Substitutions in a minibinder against a sulfatase-modifying factor enzyme-like domain

The target is the sulfatase-modifying factor enzyme-like domain-containing protein from Candidatus Desantisbacteria bacterium CG_4_10_14_0_8_um_filter_48_22.

Target sequence: MINDDEWGIIKYEDSRWKSSSGYEKYPAVNITWYGANQYAKWAGKRLPTEAEWEKACRASSNTKYCCGEVESNLVEYAWNGYNSGNKTHPVGQKKPNSYGIYDMIGNAWEWCSDWYDADYYKSSPYKNPQGPDSGSLRVMRGGSWNNFTVMYRSANRYSLDPRFKWNGNSIGFRCARSSAQ

Starting binder: QNPPDLAQPEPQDKNGKAVILSSRDLKKHFKKAKKFLLELLKDDGVSEEEIDKDIEFYYKKYEKMYKKKEEEKQ

Structure prediction before any mutation:
């Protein structure tokens, strides 16, 4: 299950993770995949899989964008290159999707747990797919405050070296919890 | 490998500060962005026309912004 309660620009001090002062409500950005994964584990959680991320974004929709078929709706749901003023914004200021989840599109790219493979989903869907067993690049989804409109499509995928972080504050993450049985 | 955050064309100087781009620099930026988008989205059903429309919007936005900034410096 994906939720939004792990936001904030975080930093590592005194052998623990802390939110930067004044950014507690902002997406956790400027972090590598390894940093994001370590934070999630520290919090007793994990990174979402790409499949979980896309399911949460679509919120049962099959539309071009998670917010619908019409790109003009994006400004109501997303901080993007059109409306962001060239920066991230506090989470939850735009409309949530029908699952009540905010900022699944725009604001910051989000690391997923999967290794990237362009062809991974060409076969029949797996139940709870985890991505390939190995790879060189990790999956990123959702787009940031500084992308072209066409990049916010629900199915759009990107990948990046897990050691990379961009000083422009455009790459972050959110955590997922495994459901208890 | 760099993030695909290319809608804003504004390069930064070595100190991370924004610079004012000429019309030539803007054209060069959006030419590179188009090449990137065509490759990224080649299998996604996104037409070149959709990409051109998106680029034209941002080109006009930043052309106007940089003309205003240039006038304010004079």
């Amino acid at each position: 299950m994906i939720n939004d309660d792990e936001w904030g620009i975080i930093k590592y001090e005194d052998s623990r993770w802390k939110s930067s002062s004044g950014y507690e409500k902002y997406p956790a950005v400027n972090i590598t995949w390894y940093g994001a994964n370590q934070y999630a584990k520290w919090a007793g959680k994990r990174l979402p899989t790409e499949a979980e991320w896309e399911k949460a974004c679509r919120a049962s929709s099959n539309t071009k964008y998670c917010c619908g078929e019409v790109e003009s709706n994006l400004v109501e749901y997303a901080w993007n290159g059109y409306n962001s003023g060239n920066k991230t914004h506090p989470v939850g200021q735009k409309k949530p999707n029908s699952y009540g989840i905010y900022d699944m599109i725009g604001n910051a790219w989000e690391w997923c747990s999967d290794w990237y493979d362009a062809d991974y989903y060409k076969s029949s869907p797996y139940k709870n797919p985890q991505g390939p067993d190995s790879g060189s690049l990790r999956v990123m989804r959702g787009g940031s405050w500084n992308n072209f409109t066409v990049m916010y499509r629900s199915a759009n995928r990107y990948s990046l070296d897990p050691r990379f972080k961009w000083n422009g504050n455009s790459i972050g993450f959110r955590c997922a919890r495994s459901s208890a049985q | 490998q760099n993030p695909p955050d290319l809608a804003q064309p504004e390069p930064q100087d070595k100190n991370g500060k924004a610079v004012i781009l000429s019309s030539r620099d803007l054209k060069k930026h959006f030419k590179k962005a188009k090449k990137f988008l065509l490759e990224l989205l080649k299998d996604d059903g996104v037409s070149e026309e959709e990409i051109d429309k998106d680029i034209e919007f941002y080109y006009k936005k930043y052309e106007k912004m940089y003309k205003k900034k240039e006038e304010e410096k004079q």

All structures and effects on binding here are computed, not measured, and reflect how a structure prediction model judges the interface.

Q: What does Q1N/L40V do to the starting binder?

A: Predicted binding is essentially unchanged, so the starting design remains the incumbent, the best design so far. At the tip of the binder's N-terminal loop, Q1 hydrogen-bonds to the backbone of target S159 and rests on L160. In the first helix, L40 lies against target M151 and Y158. Both shorter replacements only graze the target, which suggests that the original contacts contribute little here.

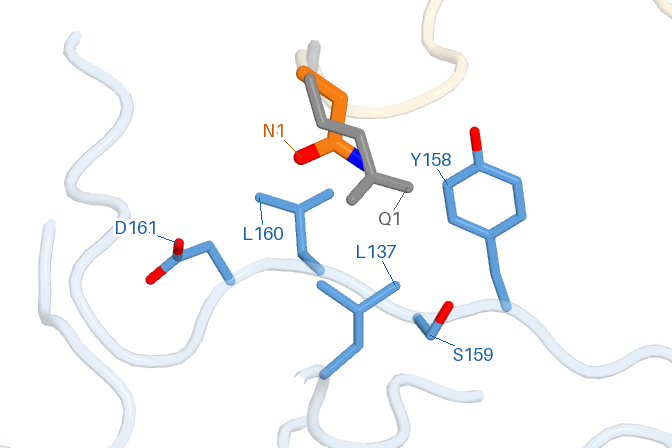
Q1N near target S159, L160 and D161, with the old side chain in gray, the new one in orange and target residues in blue. These views use one predicted model apiece and draw its polar contacts as dashes; the text follows the consensus of the predictions, so the two can differ.

Q: How does D54Q/K61Y, in the binder's second helix, fare?

A: Predicted binding is reduced, and the pair is dropped. Q54 keeps the aspartate's hydrogen bonds to the backbone of target T149 and V150 but loses the one to the T149 side chain. Y61 gives up the lysine's bonds to the backbone of target G81 and Y82, and the binder shifts. The lost polar contacts may explain the result, though either substitution could be responsible.

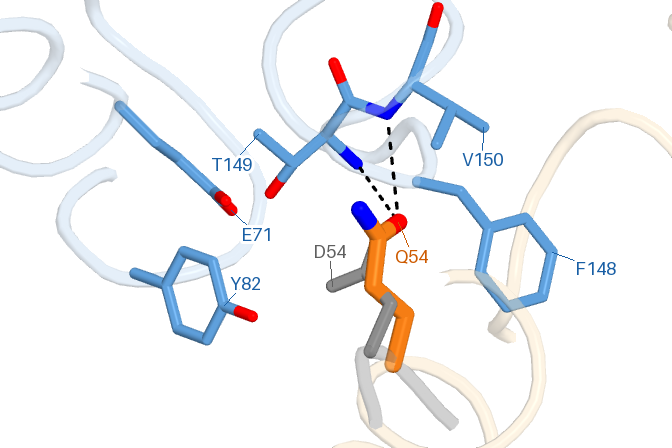
D54Q beside target Y82, F148, T149 and V150.

Q: What happens with D5L in the N-terminal loop and Y58S in the second helix?

A: Predicted binding stays about level, and neither is kept. Leucine cannot make the hydrogen bonds of D5 to target W109, S144, N147 and S170. S58 trades the tyrosine's packing against target G81, Y82 and F148 for a side-chain hydrogen bond to Y82. The binder repositions, bringing its P9 against target N147 and F148, which may offset the losses.

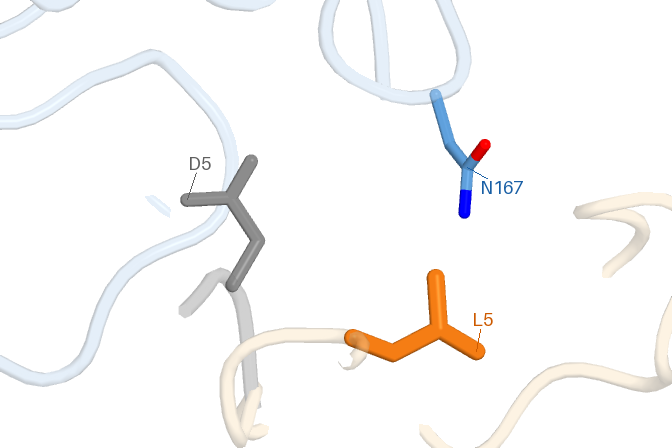
D5L near target N167, with the old binder laid onto the new pose.

Q: And D54L on its own?

A: This is computed to be unfavorable, with no reliable placement of the binder, so D54 stays. Aspartate accepts hydrogen bonds from target T149 and the neighboring backbone, whereas leucine has a similar shape but no polar side-chain atoms. This spot appears to need a hydrogen-bond acceptor.

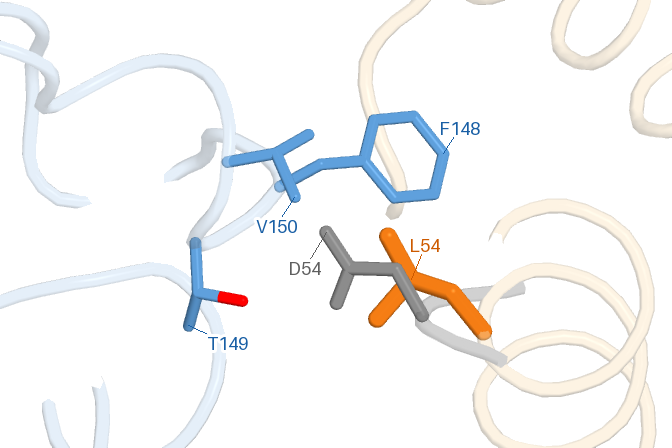
D54L with target F148, T149 and V150.

Q: What comes of F30L in the first helix?

A: Predicted binding is improved, and this design becomes the incumbent. Leucine contacts target F148, as phenylalanine does, but the pose changes. Binder A7 gains backbone hydrogen bonds to target N147 and F148, while binder P3 and P4 lose contacts. The smaller side chain may let the loop settle more closely around F148.

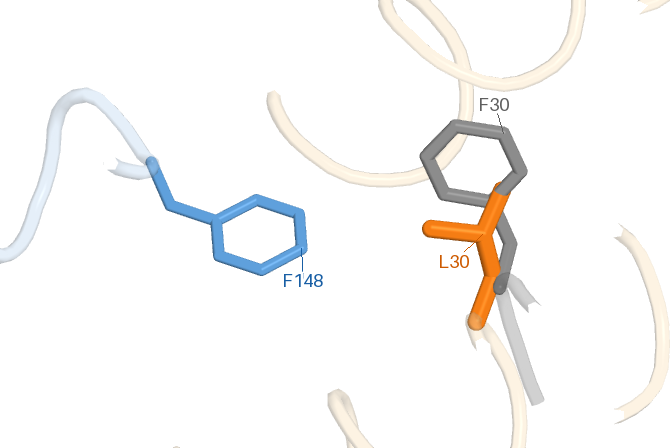
F30L next to target F148.

Q: How does the conservative substitution K61R turn out?

A: It reduces predicted binding and is set aside. Arginine keeps both the positive charge and the hydrogen bond to the backbone of target G81, so the local contacts offer no explanation. Farther away, binder A7 loses its backbone bond to target F148, a possible cause.

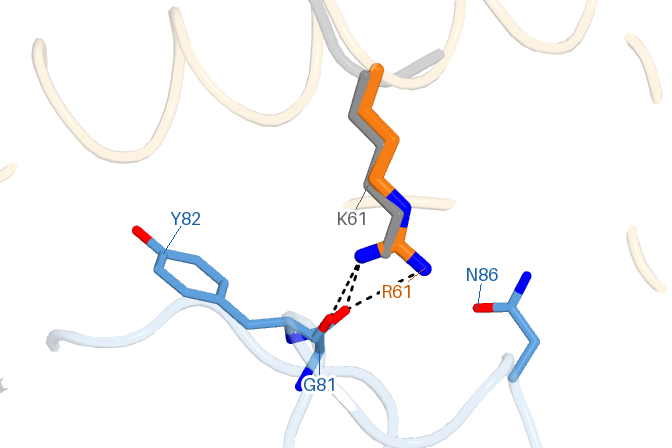
K61R near target G81, Y82 and N86.

Q: What about P3S, near the start of the loop?

A: Predicted binding hardly moves, and the incumbent stands. P3 only brushes target Y158, whereas S3 makes a backbone hydrogen bond to it. Binder A7 again loses its bond to target F148, so the gains and losses may cancel.

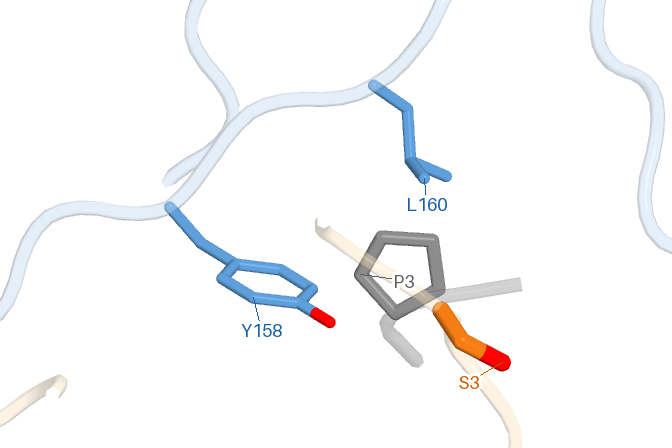
P3S beside target Y158 and L160.

Q: Farther along the loop, what does Q8N/E10Q do?

A: The pair is computed to be favorable, and both are carried forward. The shorter amide at position 8 still lies against target N146 but hydrogen-bonds to N147 instead of N167. Q10 keeps the backbone bond to target N146, while shedding the glutamate's charge and its bond to N86. Asparagine may have the right reach for N147, although this step cannot separate the two effects.

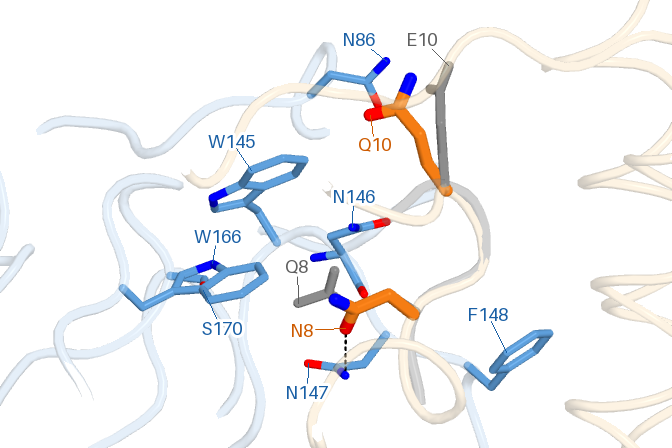
Q8N and E10Q among target N86, W145, N146, N147 and F148.

Q: What follows from L30V/A33L in the first helix?

A: Predicted binding is sharply reduced, no dependable pose emerges, and the pair is discarded. In the incumbent, L30 and A33 both touch target F148. Leucine at 33 may crowd that ring, while valine at 30 has less reach and is less suited to a helix.

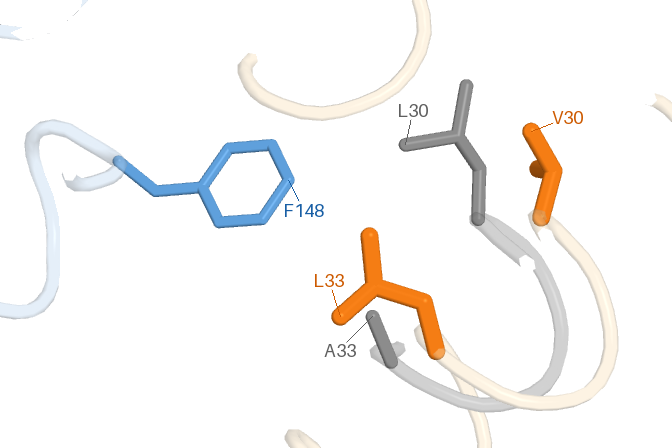
A33L and L30V around target F148.

Q: How does the second helix respond to I51R/F57P?

A: The result is computed to be strongly unfavorable, with the binder's position left uncertain, and neither is retained. In the incumbent, I51 contacts target V150 and F57 contacts target Y82. Arginine brings charge to a nonpolar contact, and proline removes an aromatic ring along with a backbone NH that the helix uses. Either could be damaging.

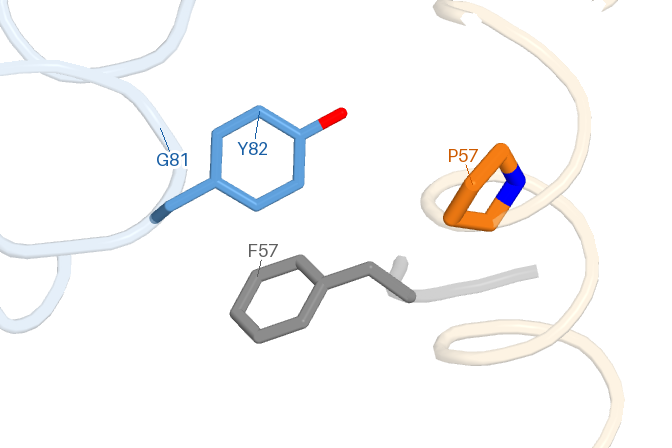
F57P near target G81 and Y82.

Q: What if the loop takes N8I alone?

A: Predicted binding falls steeply, so N8 stays. Isoleucine still touches target N146 and adds contact with W166, but it cannot hydrogen-bond to N147. The polar contact seems to be worth more here than extra nonpolar surface.

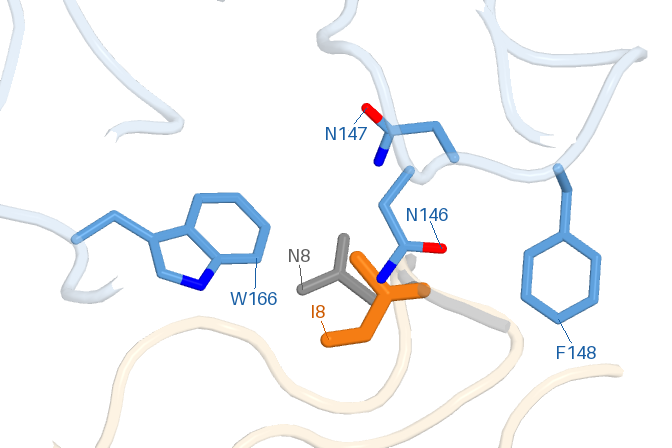
N8I with target N146, N147, F148 and W166.

Q: What is the effect of larger side chains, A7F in the loop and L37W in the first helix?

A: Predicted binding is reduced, and the incumbent holds. F7 adds target W109 and M140 to the alanine's contacts, while W37 exchanges target V150 for Y158. Meanwhile binder N8 and Q10 lose their contacts with target N146. The added bulk may push the loop out of place.

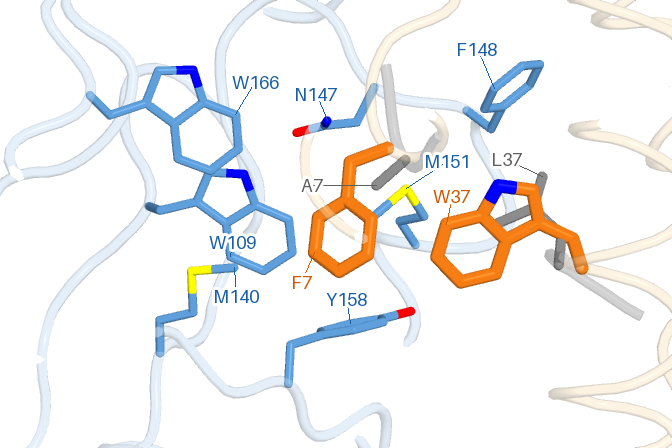
A7F and L37W among target W109, M140, F148, M151 and Y158.

Q: What does L40K/F57Y, with a substitution in each helix, bring?

A: It improves predicted binding and gives a new incumbent. The lysine's hydrocarbon stem preserves the leucine's packing against target M151 and Y158, and its amine adds a hydrogen bond to the backbone of R157. Y57 rests on target Y82, as F57 does. The new bond is a plausible source of the gain, but K40 is not tested alone.

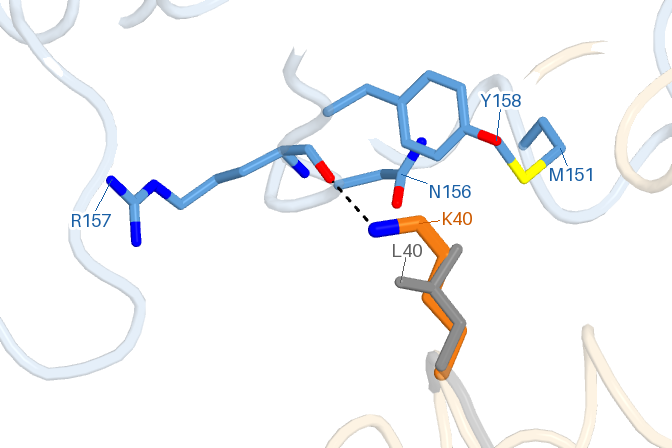
L40K beside target M151, N156, R157 and Y158.

Q: How does P9A/Y58L compare with that design?

A: Predicted binding is greatly reduced, and both are left behind. A9 gains a backbone hydrogen bond to target N146 but loses the proline's contact with F148, and L58 no longer reaches target G81. Binder A7 and N8 also lose their bonds to target F148 and N147. Since the earlier pair containing Y58S is tolerated, a loosened loop may matter more than the missing tyrosine.

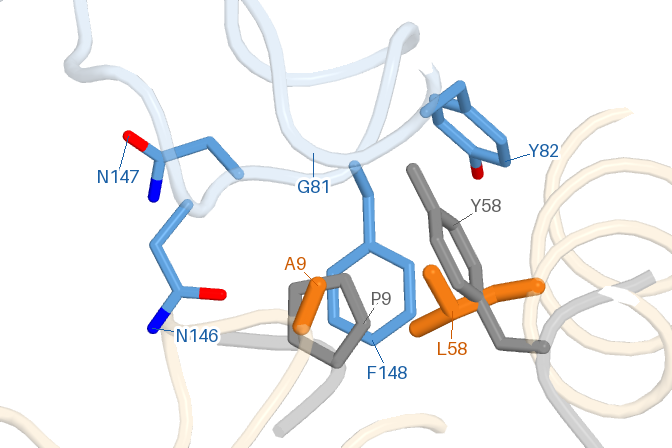
P9A and Y58L near target G81, Y82, N146, N147 and F148.

Q: What about P9H in the loop, with I51V in the second helix?

A: This is computed to be favorable, and the design takes over as incumbent. H9 keeps the proline's packing against target N146, N147 and F148 and extends it to G81 and W145. It also hydrogen-bonds to the W145 backbone and, through both side chain and backbone, to N146. V51 simply maintains contact with target V150. Histidine's polar ring is the likelier contributor, though the substitutions are only tested together.

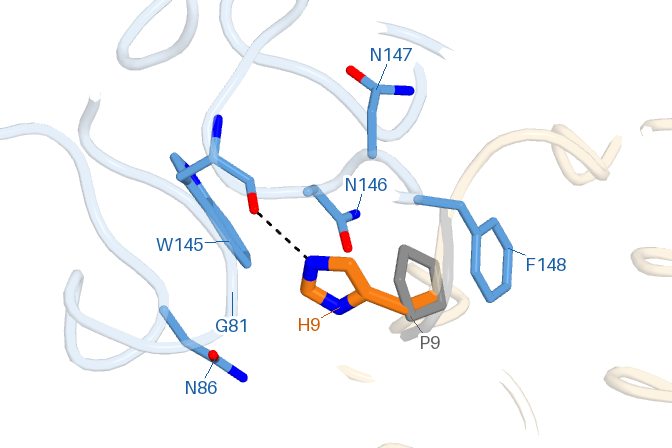
P9H among target G81, W145, N146, N147 and F148.

Q: On either side of that histidine, what does N8Q/Q10M do?

A: It causes a large drop in predicted binding and is not adopted. Q8 still hydrogen-bonds to target N147 but loses the asparagine's bond to N169 and its packing on N146. M10 keeps the backbone bond to target N146 but leaves W145. Binder H9 also loses a backbone bond to N146, suggesting that these neighbors fit as a unit.

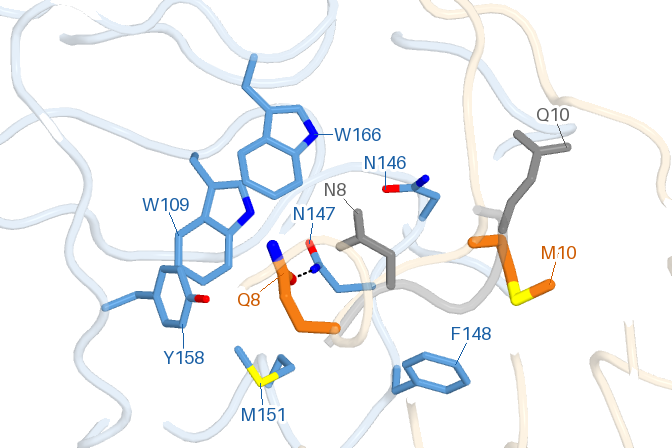
N8Q and Q10M with target N146, N147, F148 and W166.

The best design overall carries Q8N/P9H/E10Q/F30L/L40K/I51V/F57Y. Its predicted binding is greatly improved over the start, and its interface is modelled with confidence.

Final binder: QNPPDLANHQPQDKNGKAVILSSRDLKKHLKKAKKFLLEKLKDDGVSEEEVDKDIEYYYKKYEKMYKKKEEEKQ

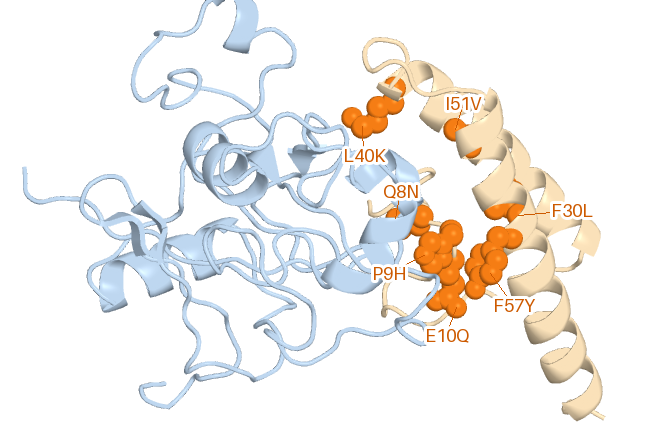
The final complex, with the target in pale blue, the binder in pale orange and side chains that differ from the start as orange spheres.

The predictions favor a binder that pairs a polar loop with target W145 through F148. That means a small A7 bonding through its backbone, a short amide at 8 reaching target N147 and N169, and a histidine at 9 that both packs and hydrogen-bonds, followed by Q10. The loop's tip appears more forgiving.

On the helices, they favor modest nonpolar side chains around target F148, V150 and M151, supplied by binder L30, A33, L37 and V51. Aspartate at 54 suits target T149, lysine at 40 reaches the target R157 backbone, and lysine at 61 is preferred to arginine near target G81. Aromatic rings at 57 and 58 cover target Y82, though the need for one at 58 is less certain.

The clearest things to avoid are the nonpolar replacements at binder positions 8 and 54. Evidence from paired substitutions also argues against added bulk at 7, 33 and 37, charge at 51 and proline within the second helix.